# A nanobody on an isoprenyl transferase: changes at the interface

The surface covered here is a patch of a myxococcal isoprenyl transferase, an enzyme of the family that builds isoprenoid chains. One helix carries Glu115, Arg116, Ile118, Ala119 and Asp120. Beside it lie a strand with Arg95, Val97 and Val98, and loops that include Ile102, Asp103, Gly123, Ser172 and Leu176. The patch is therefore mixed: small greasy spots ringed by charges of both signs.

The binder is a nanobody (VHH). In the starting model, Ile33 in CDR1 and Arg50, Leu52 and Thr53 in CDR2 cover the helix, while CDR3 runs along the strand and loops. Residues are numbered sequentially along each chain.

Structures and outcomes alike are computed, not measured, so experiments might tell a different story. Each variant is compared with the working design, the best one so far.

Target sequence: MNERTLPRHIAIILDGNGRWATSRGLPRTKGHESGVHKVRLAARACHERKIPVLTVYAFSAANWSRPAEEVDNLMRICREFAEDAHDELVSRGVRVVVVGDIDDEVPTATRKATERLIADTAGGTSMTLALALNYGGRRDMVNAMRAVAAQARAGLLLPEDIDPVSVRRFLSTSELPDADLVIRTGGEQRLSDFLPFEAAFAELFFTETLWPDFSEATLDDALAFYARRQRRFGRTDEQVGRTATTAEIGSI

Starting binder sequence: QVQLVESGGGLVQAGGSLRLSCAASGIDISEYIMAWYRQDPGKQRALVARILTSGSTYYDDSVKGRFTISRDNAKNTVHLQMNSLKPEDTAVYYCNAQSYRSAANYWGQGTQVTVSS

A model of the two together, with the target as the first chain:
């Protein structure tokens, strides 16, 4: 697979931890513990394949409605990831960023460990790993809309200059390219508030594989899917004959 | 519009001192990890010092004990006090601001520090 058919930005919804655990008679926390190791595997596999950006849905804003014990354990697991993956991410030159509202809602220990990981990796140039932590896509868009409105009121932005590019700059993902491929594990076929603006043109790969069972083979299946979609989207001359321009890529 | 503007660079004799300043506008630095990097010709930028939103600091081993990073959130500025300067400290120094809750990352234009023997 050549570089022209690889996505620049892969985004993953990590679903299936709970079902993986409960199908084995285990607490849901054990599923989350098993699944966190797969975040590290996914980052490594993307890095080895020269994928420039990986975003993972680490903790959604909707997850606050889960039982308090589960929320506490998810926050502990996020902290432990930041601590345990630190040296490998630093040594590989991976820049870690967070998107989401990790202020007072997120426990202090988790915020501190995450900030240290961000700080120690900030000079990395080989890949960006974005952690969507306490993230809500619609909430992020509302925040961007408020920022745009404030700019307009201050006379710094005219209403006619508002477009997708200018709005994009106010999203928490502003320094990342749009997502090219969204992967969701666990069998569901929806975005669940993940990157609704940034994934508008993404290929959507849905798999029954539960997140704790994610593997390099799972990633490679998603990449093969992406490559097939790029060929069909960009049309093939040998399979359909060349019609004048009209099978043109500009539909996206 | 976000800007980081460095100042305080220049020529200094070995053993001397300089104080670099980074004035930020368009952001509130209390919400950012602030850092100084330096770049030798032909090399990648290397971390010199950082200061977290909590005030916790880190220093590269080559500058530990000689350099001090500090922040003044009220004035929206970050400083690097550089003492006991060596010719090896000659580089362009860059101020960096990295958000810990978004992908936002900003760099200054750099200020030249030259340490003559």
């Amino acid at each position: 697979m050549n570089e022209r058919t690889l996505p620049r930005h892969i985004a993953i919804i990590l679903d299936g931890n709970g079902r993986w655990a409960t199908s084995r008679g285990l607490p849901r926390t054990k599923g989350h513990e098993s699944g966190v190791h797969k975040v590290r595997l996914a980052a490594r596999a993307c890095h080895e394949r020269k994928i420039p950006v990986l975003t993972v849905y680490a903790f959604s804003a909707a997850n606050w409605s889960r039982p308090a014990e589960e929320v506490d354990n998810l926050m502990r697991i996020c902290r432990e990831f930041a601590e345990d993956a630190h040296d490998e991410l630093v040594s590989r030159g991976v820049r870690v960023v967070v998107v989401g509202d990790i202020d007072d809602e997120v426990p202090t220990a988790t915020r501190k460990a995450t900030e240290r990981l961000i700080a120690d990796t900030a000079g990395g140039t080989s890949m960006t790993l974005a952690l969507a932590l306490n993230y809500g896509g619609r909430r992020d868009m509302v925040n961007a809309m408020r920022a745009v409105a404030a700019q307009a009121r201050a006379g710094l932005l005219l209403p006619e200059d508002i477009d997708p590019v200018s709005v994009r700059r106010f999203l928490s993902t502003s320094e990342l390219p749009d997502a090219d491929l969204v992967i969701r594990t666990g069998g569901e076929q929806r975005l669940s508030d993940f990157l609704p603006f940034e994934a508008a043109f993404a290929e959507l790969f849905f798999t029954e594989t539960l997140w704790p069972d994610f593997s390099e083979a799972t990633l490679d299946d998603a990449l093969a899917f992406y490559a097939r979609r790029q060929r069909r989207f960009g049309r093939t001359d040998e399979q359909v004959g060349r019609t004048a321009t009209t099978a043109e890529i500009g539909s996206i | 519009q976000v800007q980081l503007v460095e100042s305080g660079g220049g020529l200094v004799q070995a053993g001397g001192s300089l104080r670099l300043s980074c004035a930020a506008s368009g952001i509130d630095i209390s919400e950012y990890i602030m850092a100084w990097y330096r770049q030798d010709p032909g090399k990648q930028r290397a971390l010199v010092a950082r200061i977290l939103t909590s005030g916790s600091t880190y220093y590269d081993d080559s500058v530990k004990g000689r350099f001090t990073i500090s922040r003044d959130n009220a004035k929206n500025t970050v400083h690097l006090q550089m003492n006991s300067l060596k010719p090896e400290d000659t580089a362009v120094y860059y101020c960096n601001a990295q958000s810990y809750r978004s992908a936002a990352n900003y760099w200054g234009q750099g200020t030249q520090v030259t340490v003559s023997s």

## S102N with N105L

This variant changes two CDR3 residues, S102N and N105L, and its predicted binding is weaker than that of the starting design, which stays the working design. Ser102 pairs backbone to backbone with the target's Val98, and its small side chain rests against Ser172. Asn105 only grazes Arg95 and Glu175. The model places neither new side chain reliably. Asn may be too large for the spot beside Ser172, but the two changes cannot be separated.

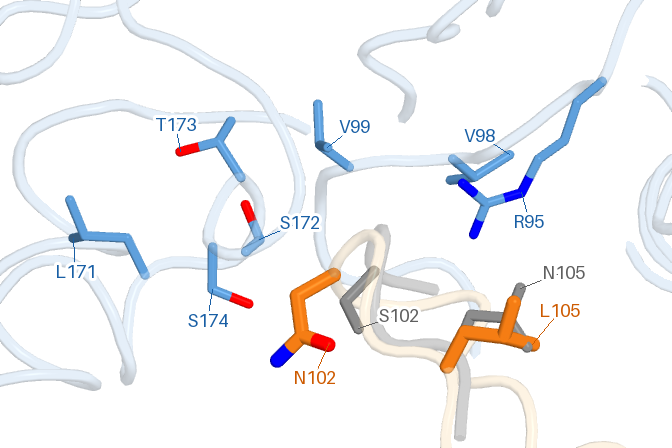
Close-up of S102N and N105L, with the old side chains gray, the new ones orange and target residues, including Arg95, Val98 and Ser172, blue. Only one of the repeated predictions is pictured each time, with dashes for its possible hydrogen bonds; some don't hold up in repeat predictions, and the text doesn't count them.

## Q98M with N105Y

Q98M and N105Y, both in CDR3, are computed to be unfavorable together, and the working design is unchanged. Gln98 makes a hydrogen bond to the target's Arg95 and sits against Ile118. Neither Met98 nor Tyr105 has a trustworthy position in the model. Met could still cover Ile118, but it cannot replace the polar link to Arg95, which is a likely part of the loss.

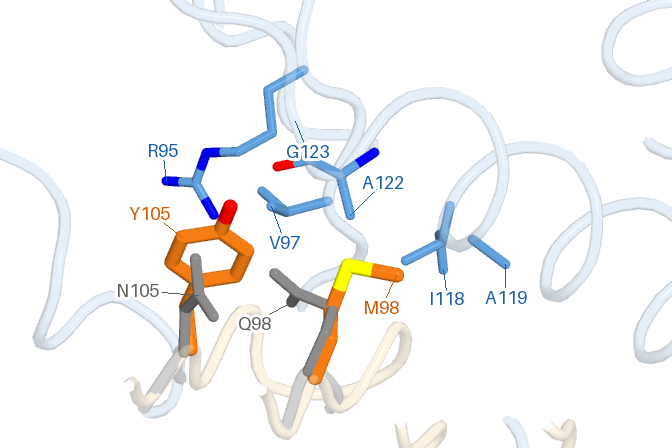
Close-up of Q98M and N105Y laid onto the earlier design's pose, with Arg95, Ile118 and Ala122 among the target residues.

## D28T with N105D

Here D28T in CDR1 joins N105D in CDR3, and computed binding goes down, so neither change is kept. Asp28 has no lasting contact with the target, and Asn105 lies at the edge of Arg95 and Glu175. An acid at 105 could attract the first and repel the second. With no reliable placement for either new residue, the contacts do not explain the result.

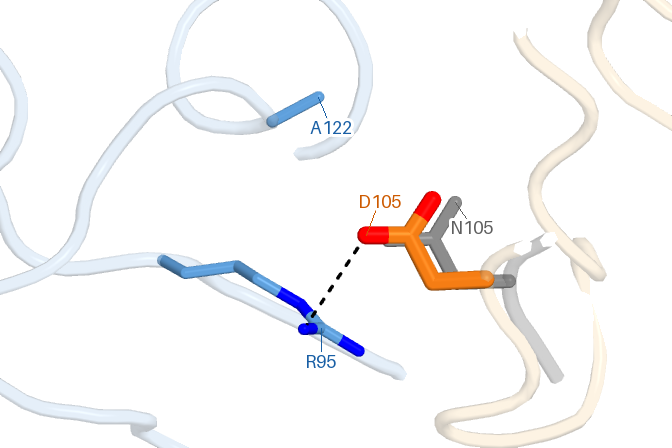
Close-up of N105D near the target's Arg95 and Ala122.

## R101F with N105R

R101F and N105R, again both in CDR3, give a predicted loss, and the working design stands. Arg101 forms a salt bridge with the target's Asp103, whereas Asn105 has only its marginal contacts. The new side chains cannot be placed with confidence. Phe carries no charge to offer Asp103, which probably costs something, though the share due to Arg105 is unknown.

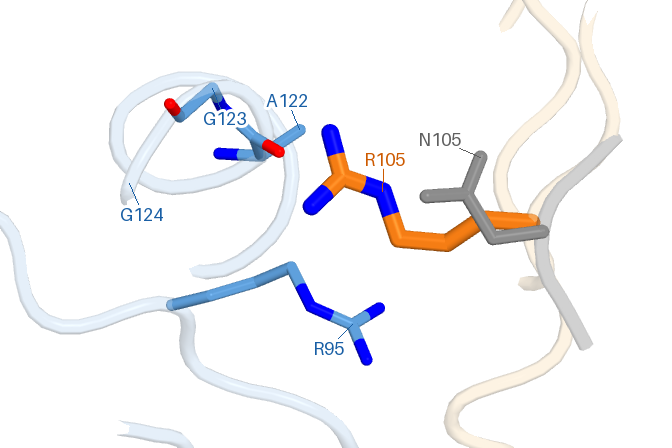
Close-up of N105R laid onto the earlier design's pose, with Arg95, Ala122 and Gly123 among the target residues.

## S102T with N105G

With S102T and N105G in CDR3, the modelled interface improves by a large margin, and this variant becomes the working design. The listed contacts at these two positions hardly move: Thr102 keeps the backbone pairing with Val98 and the packing on Ser172, and Gly105 still just brushes Arg95 and Glu175. Thr's extra methyl group may fill the space by Ser172 a little better, but contacts this similar do not account for so large a gain, nor do they divide it between the two changes.

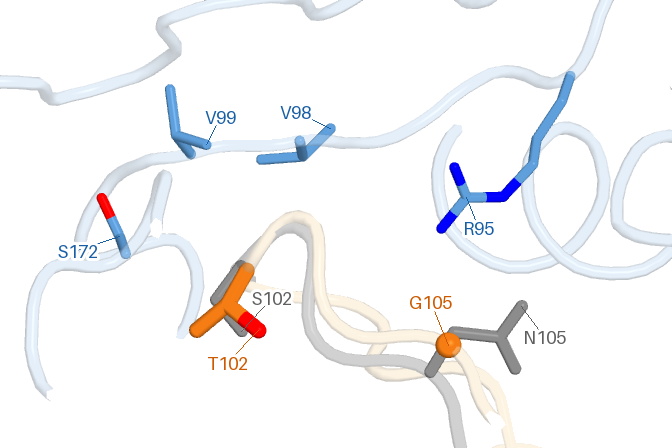
Close-up of S102T and N105G, with the target's Arg95, Val98 and Ser172.

## I33T with R101F

I33T in CDR1 and R101F in CDR3 make predicted binding far weaker, and the working design is retained. Ile33 lies on the target helix against Glu115, Ile118 and Ala119; Arg101 packs on Asp103 and holds a salt bridge to it. Neither replacement has a dependable pose. Thr is smaller and more polar than Ile, so it probably covers Ile118 and Ala119 less well, while Phe again lacks the charge. Which change hurts more is open.

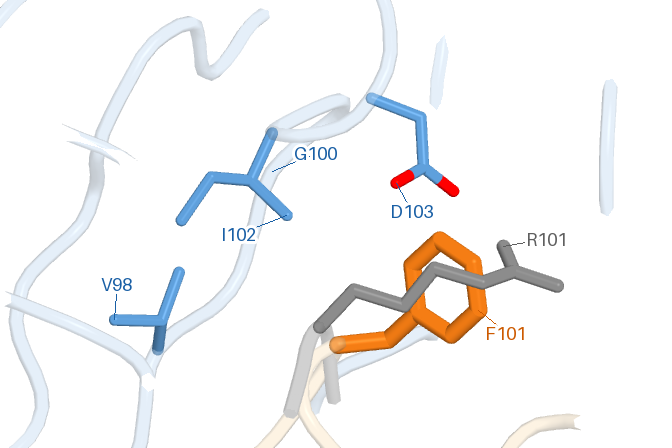
Close-up of R101F laid onto the earlier design's pose, with the target's Gly100, Ile102 and Asp103.

## N96L with A103W

N96L and A103W, at the start and middle of CDR3, are computed to be highly unfavorable, and the working design does not change. Asn96 merely skims Ala122. Ala103 is far more involved: it sits against Val97 and Leu176, pairs by backbone with Ser172, and makes a backbone hydrogen bond to Arg95. The model finds no reliable position for either new side chain. Trp is much larger than Ala and probably does not fit so close to the target.

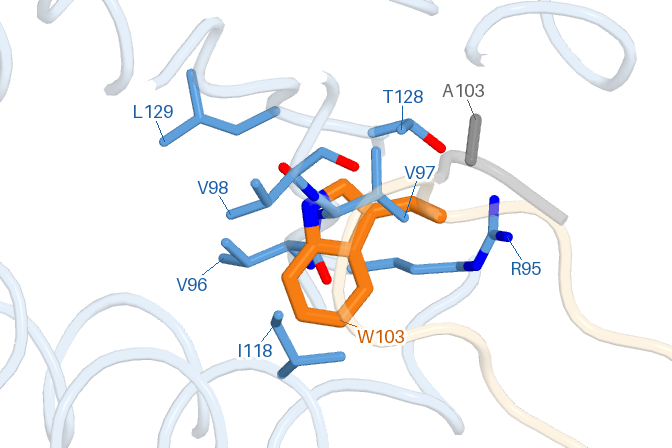
Close-up of A103W laid onto the earlier design's pose, with Arg95, Val97 and Ile118 among the target residues.

## A103R with Y106R

A103R and Y106R, both in CDR3, bring a large predicted loss, so the variant is dropped. Ala103 has the same close contacts as before, and Tyr106 has a slight one with the target's Glu175. Neither Arg is confidently placed. At 103, a long charged side chain likely suits the space by Val97 and Leu176 poorly; the effect of Arg106 cannot be told apart.

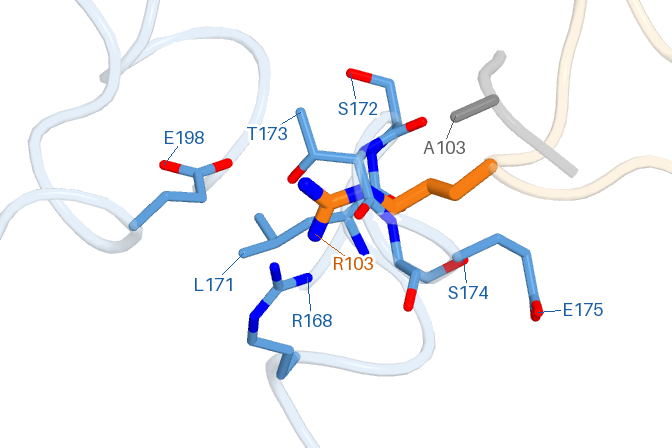
Close-up of A103R laid onto the earlier design's pose, with Ser172, Ser174 and Glu175 among the target residues.

## R101F with T102Q

This variant combines R101F and T102Q, neighbors in CDR3, and computed binding goes down sharply; the working design remains as it was. The changes put at risk the salt bridge from Arg101 to Asp103 and the snug fit of Thr102 against Ser172. Both new residues lack a reliable pose. Gln is longer than Thr and may crowd Ser172, as Asn might, but here too Phe101 shares the blame.

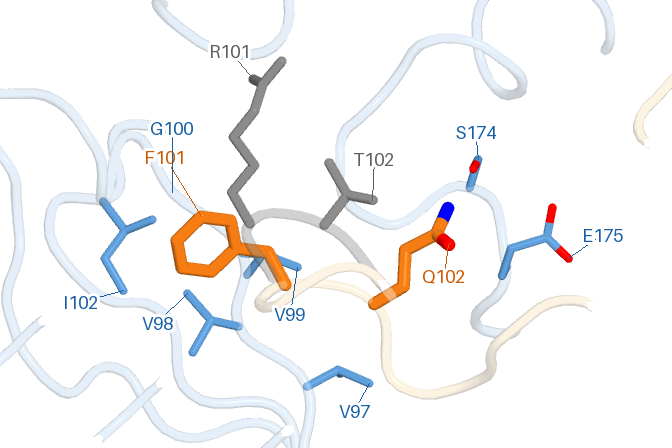
Close-up of R101F and T102Q laid onto the earlier design's pose, with Val98, Gly100 and Ile102 among the target residues.

## Y100F

Y100F, a single change in CDR3, leaves predicted binding about level, and Tyr100 stays in the working design. Tyr100 packs on Ile102, Asp103 and Glu115 and makes a hydrogen bond to Asp103. Phe100 keeps its hold on Ile102 and Glu115, touches Arg111 instead of Asp103, and loses the hydrogen bond. The retained aromatic ring may be what preserves the result.

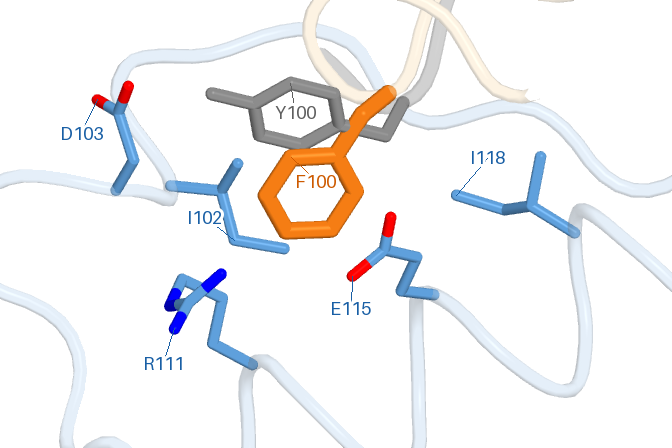
Close-up of Y100F, with the target's Ile102, Asp103, Arg111 and Glu115.

## S99R with Y100W

S99R and Y100W, side by side in CDR3, make the modelled interface deteriorate badly, and neither is adopted. Ser99 has only a faint contact with Ile118, while Tyr100 has the packing and hydrogen bond just described. No confident placement exists for Arg99 or Trp100. Both are larger than what they replace, so crowding is a plausible cause, but not one that can be pinned on either residue.

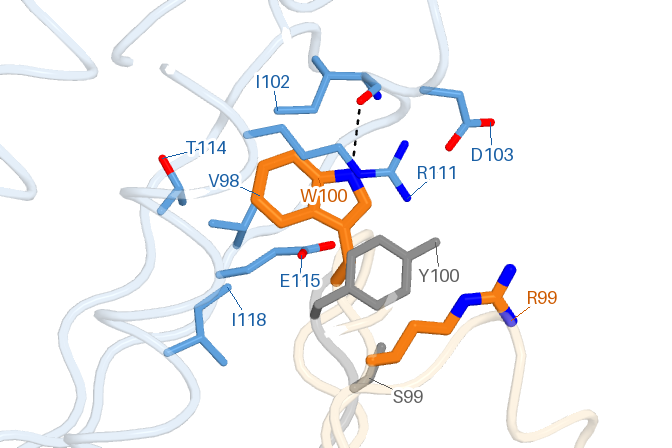
Close-up of S99R and Y100W, with Ile102, Asp103, Glu115 and Ile118 among the target residues.

## S54D

S54D, a lone change in CDR2, is computed to be favorable, and Asp54 enters the working design. Ser54 has no steady contact with the target; Asp54 forms a salt bridge with Lys112 on the helix. Opposite charges meeting there offer a simple reason for the gain. In the same model, the side chain of the binder's Tyr37 also picks up hydrogen bonds to the backbone of Ala119 and Ala122.

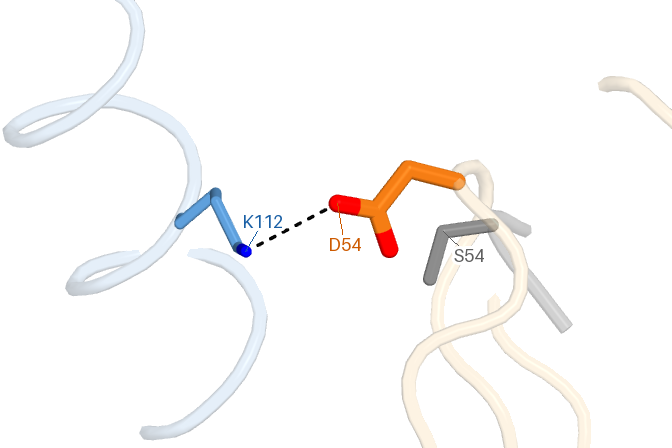
Close-up of S54D facing the target's Lys112.

## Y100F, with Asp54 in place

Y100F is tried again now that the working design carries Asp54, and this time predicted binding is weaker, so Tyr100 remains. Tyr100 packs on Ile102, Arg111 and Glu115 and makes a hydrogen bond to Asp103. Phe100 keeps Ile102 and Glu115, trades contact with Arg111 for contact with Asp103, and has no hydroxyl for the bond. That loss may matter, yet it also occurs in the earlier, neutral test, so the contacts do not explain the difference.

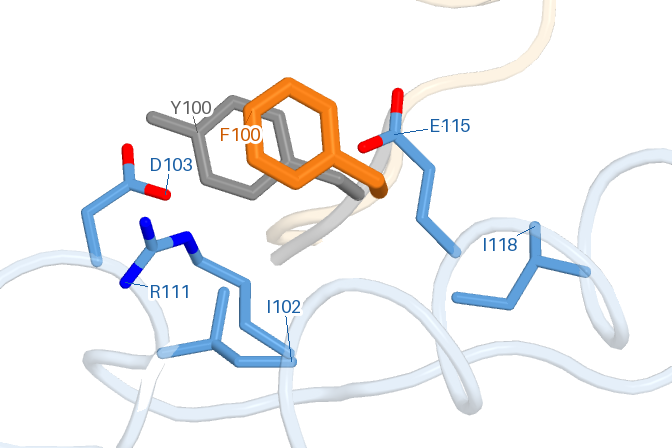
Close-up of Y100F in the design carrying Asp54, with the target's Ile102, Asp103, Arg111 and Glu115.

## T102S

T102S returns CDR3 position 102 to its original residue, and on its own it produces a predicted loss; Thr102 is kept. Ser102 has the same backbone pairing with Val98 and the same contact with Ser172. What goes is one methyl group, so slightly poorer filling is the likeliest reason. The test also suggests that Thr102 contributes to the earlier gain made alongside Gly105.

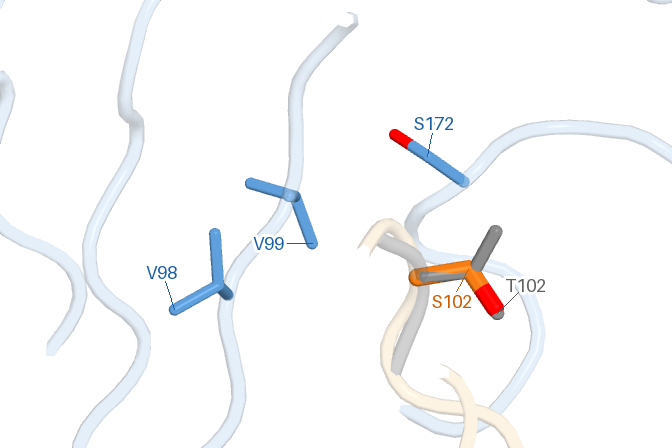
Close-up of T102S, with the target's Val98, Val99 and Ser172.

## T102S with A104R

T102S with A104R, both in CDR3, leaves computed binding essentially unchanged, so the working design keeps Thr102 and Ala104. Ser102 holds its usual contacts. Ala104 barely reaches Arg95 and Glu175, but the side chain of Arg104 makes hydrogen bonds to Ser174 and to the backbone of Arg169, Phe170 and Leu171, and packs on Glu175. Since T102S alone is unfavorable, Arg104 seems to make up the deficit, probably through its long, polar reach.

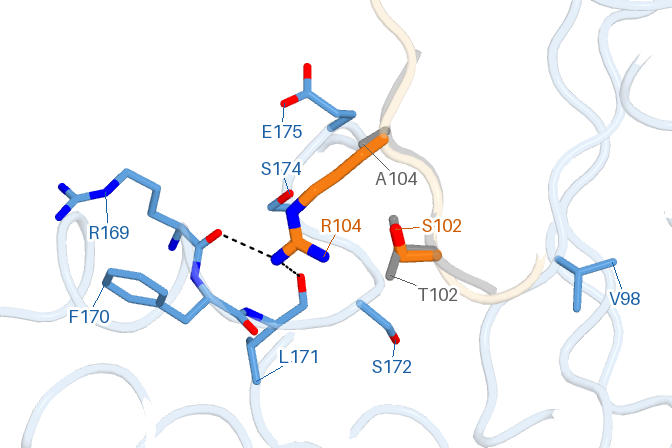
Close-up of T102S and A104R, with Val98, Phe170, Ser172, Ser174 and Glu175 among the target residues.

## Y58G with A104R

Y58G in CDR2 and A104R in CDR3 raise computed binding together, and both pass into the working design. Position 58 has no steady target contact either before or after. Arg104 makes the same set of contacts as in the previous variant, this time beside Thr102, and is the likelier source of the gain. A contribution from Gly58 cannot be excluded. Elsewhere, the side chain of Tyr37 gains a hydrogen bond to the backbone of Asp120.

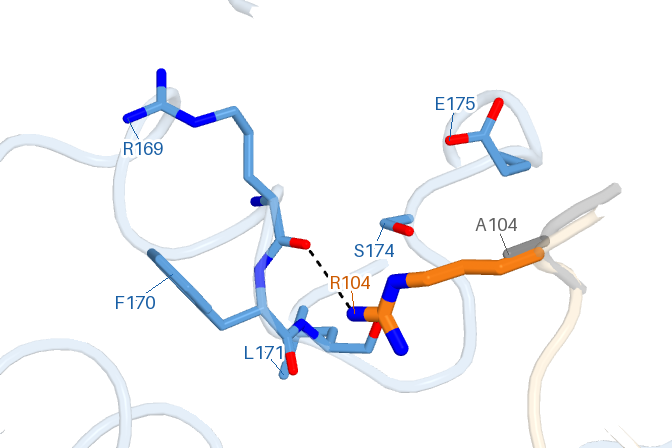
Close-up of A104R, with the target's Arg169, Phe170, Leu171, Ser174 and Glu175.

## R101Y with T102V

R101Y and T102V, adjacent in CDR3, make predicted binding much weaker, and the working design is left alone. Arg101 now pairs by backbone with Gly100, and Tyr101 keeps that pairing while adding contact with Ile102. Val102 also retains the links to Val98 and Ser172. Nearby, Arg104 loses its hydrogen bond to the backbone of Phe170, and Ala103 exchanges its backbone bond to Arg95 for one to Val98. These shifts are too modest to explain so large a drop.

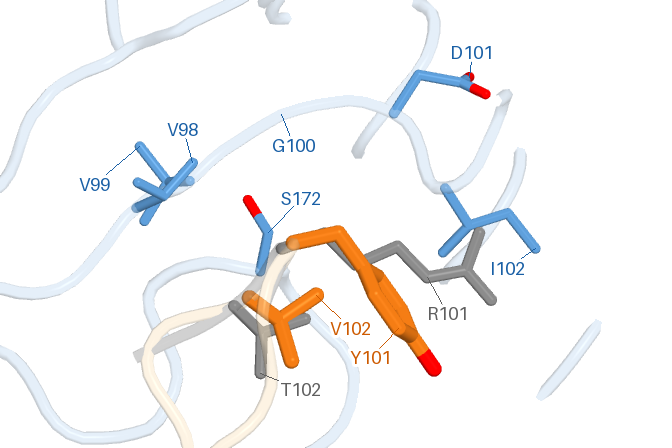
Close-up of R101Y and T102V, with the target's Val98, Gly100, Ile102 and Ser172.

## The final design

The best design overall is the variant that adds Y58G and A104R to S102T, N105G and S54D. Its predicted binding is far stronger than the starting design's, and its modelled interface is confident.

Final binder sequence: QVQLVESGGGLVQAGGSLRLSCAASGIDISEYIMAWYRQDPGKQRALVARILTDGSTGYDDSVKGRFTISRDNAKNTVHLQMNSLKPEDTAVYYCNAQSYRTARGYWGQGTQVTVSS

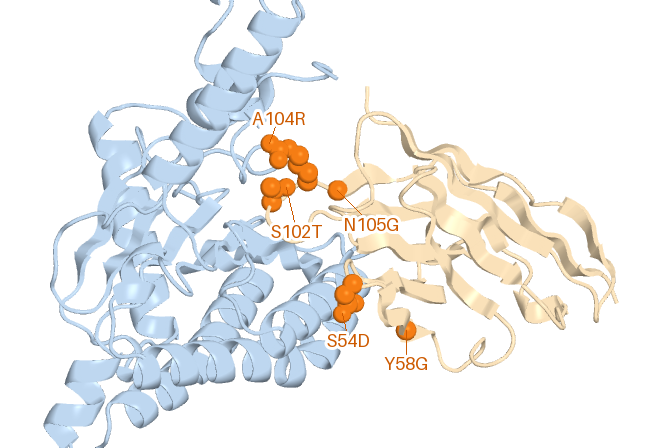
The whole final complex, with the target pale blue, the binder pale orange and the side chains that differ from the start shown as orange spheres.

## What this target wants from a binder

The predictions favor a binder that matches the patch's mixed character. Over the helix, they show a greasy residue at 33 against Ile118 and Ala119, and an acid at 54 for Lys112, the clearest single gain. Tyr37, Arg50, Leu52 and Thr53 also hold the helix and the loop after it in the final model, but they are never varied, so their worth is untested.

Along the strand and loops, position 102 favors Thr over Ser; the larger Asn and Gln fare worse, though always with a partner change. Position 103 appears to need something small, since Trp and Arg both come with large losses. At 104, a long polar Arg reaches the loop from Arg169 to Glu175. An aromatic residue suits 100, with Tyr the safer choice over Phe. Gln98 is worth keeping for Arg95.

Some lessons stay tentative. Replacing Arg101 with an aromatic residue always goes badly, but never alone. Gly is the only replacement at 105 found in a better design, and it arrives with Thr102. What to avoid is bulk where CDR3 lies close to the target, and the loss of a charged or polar partner without a substitute.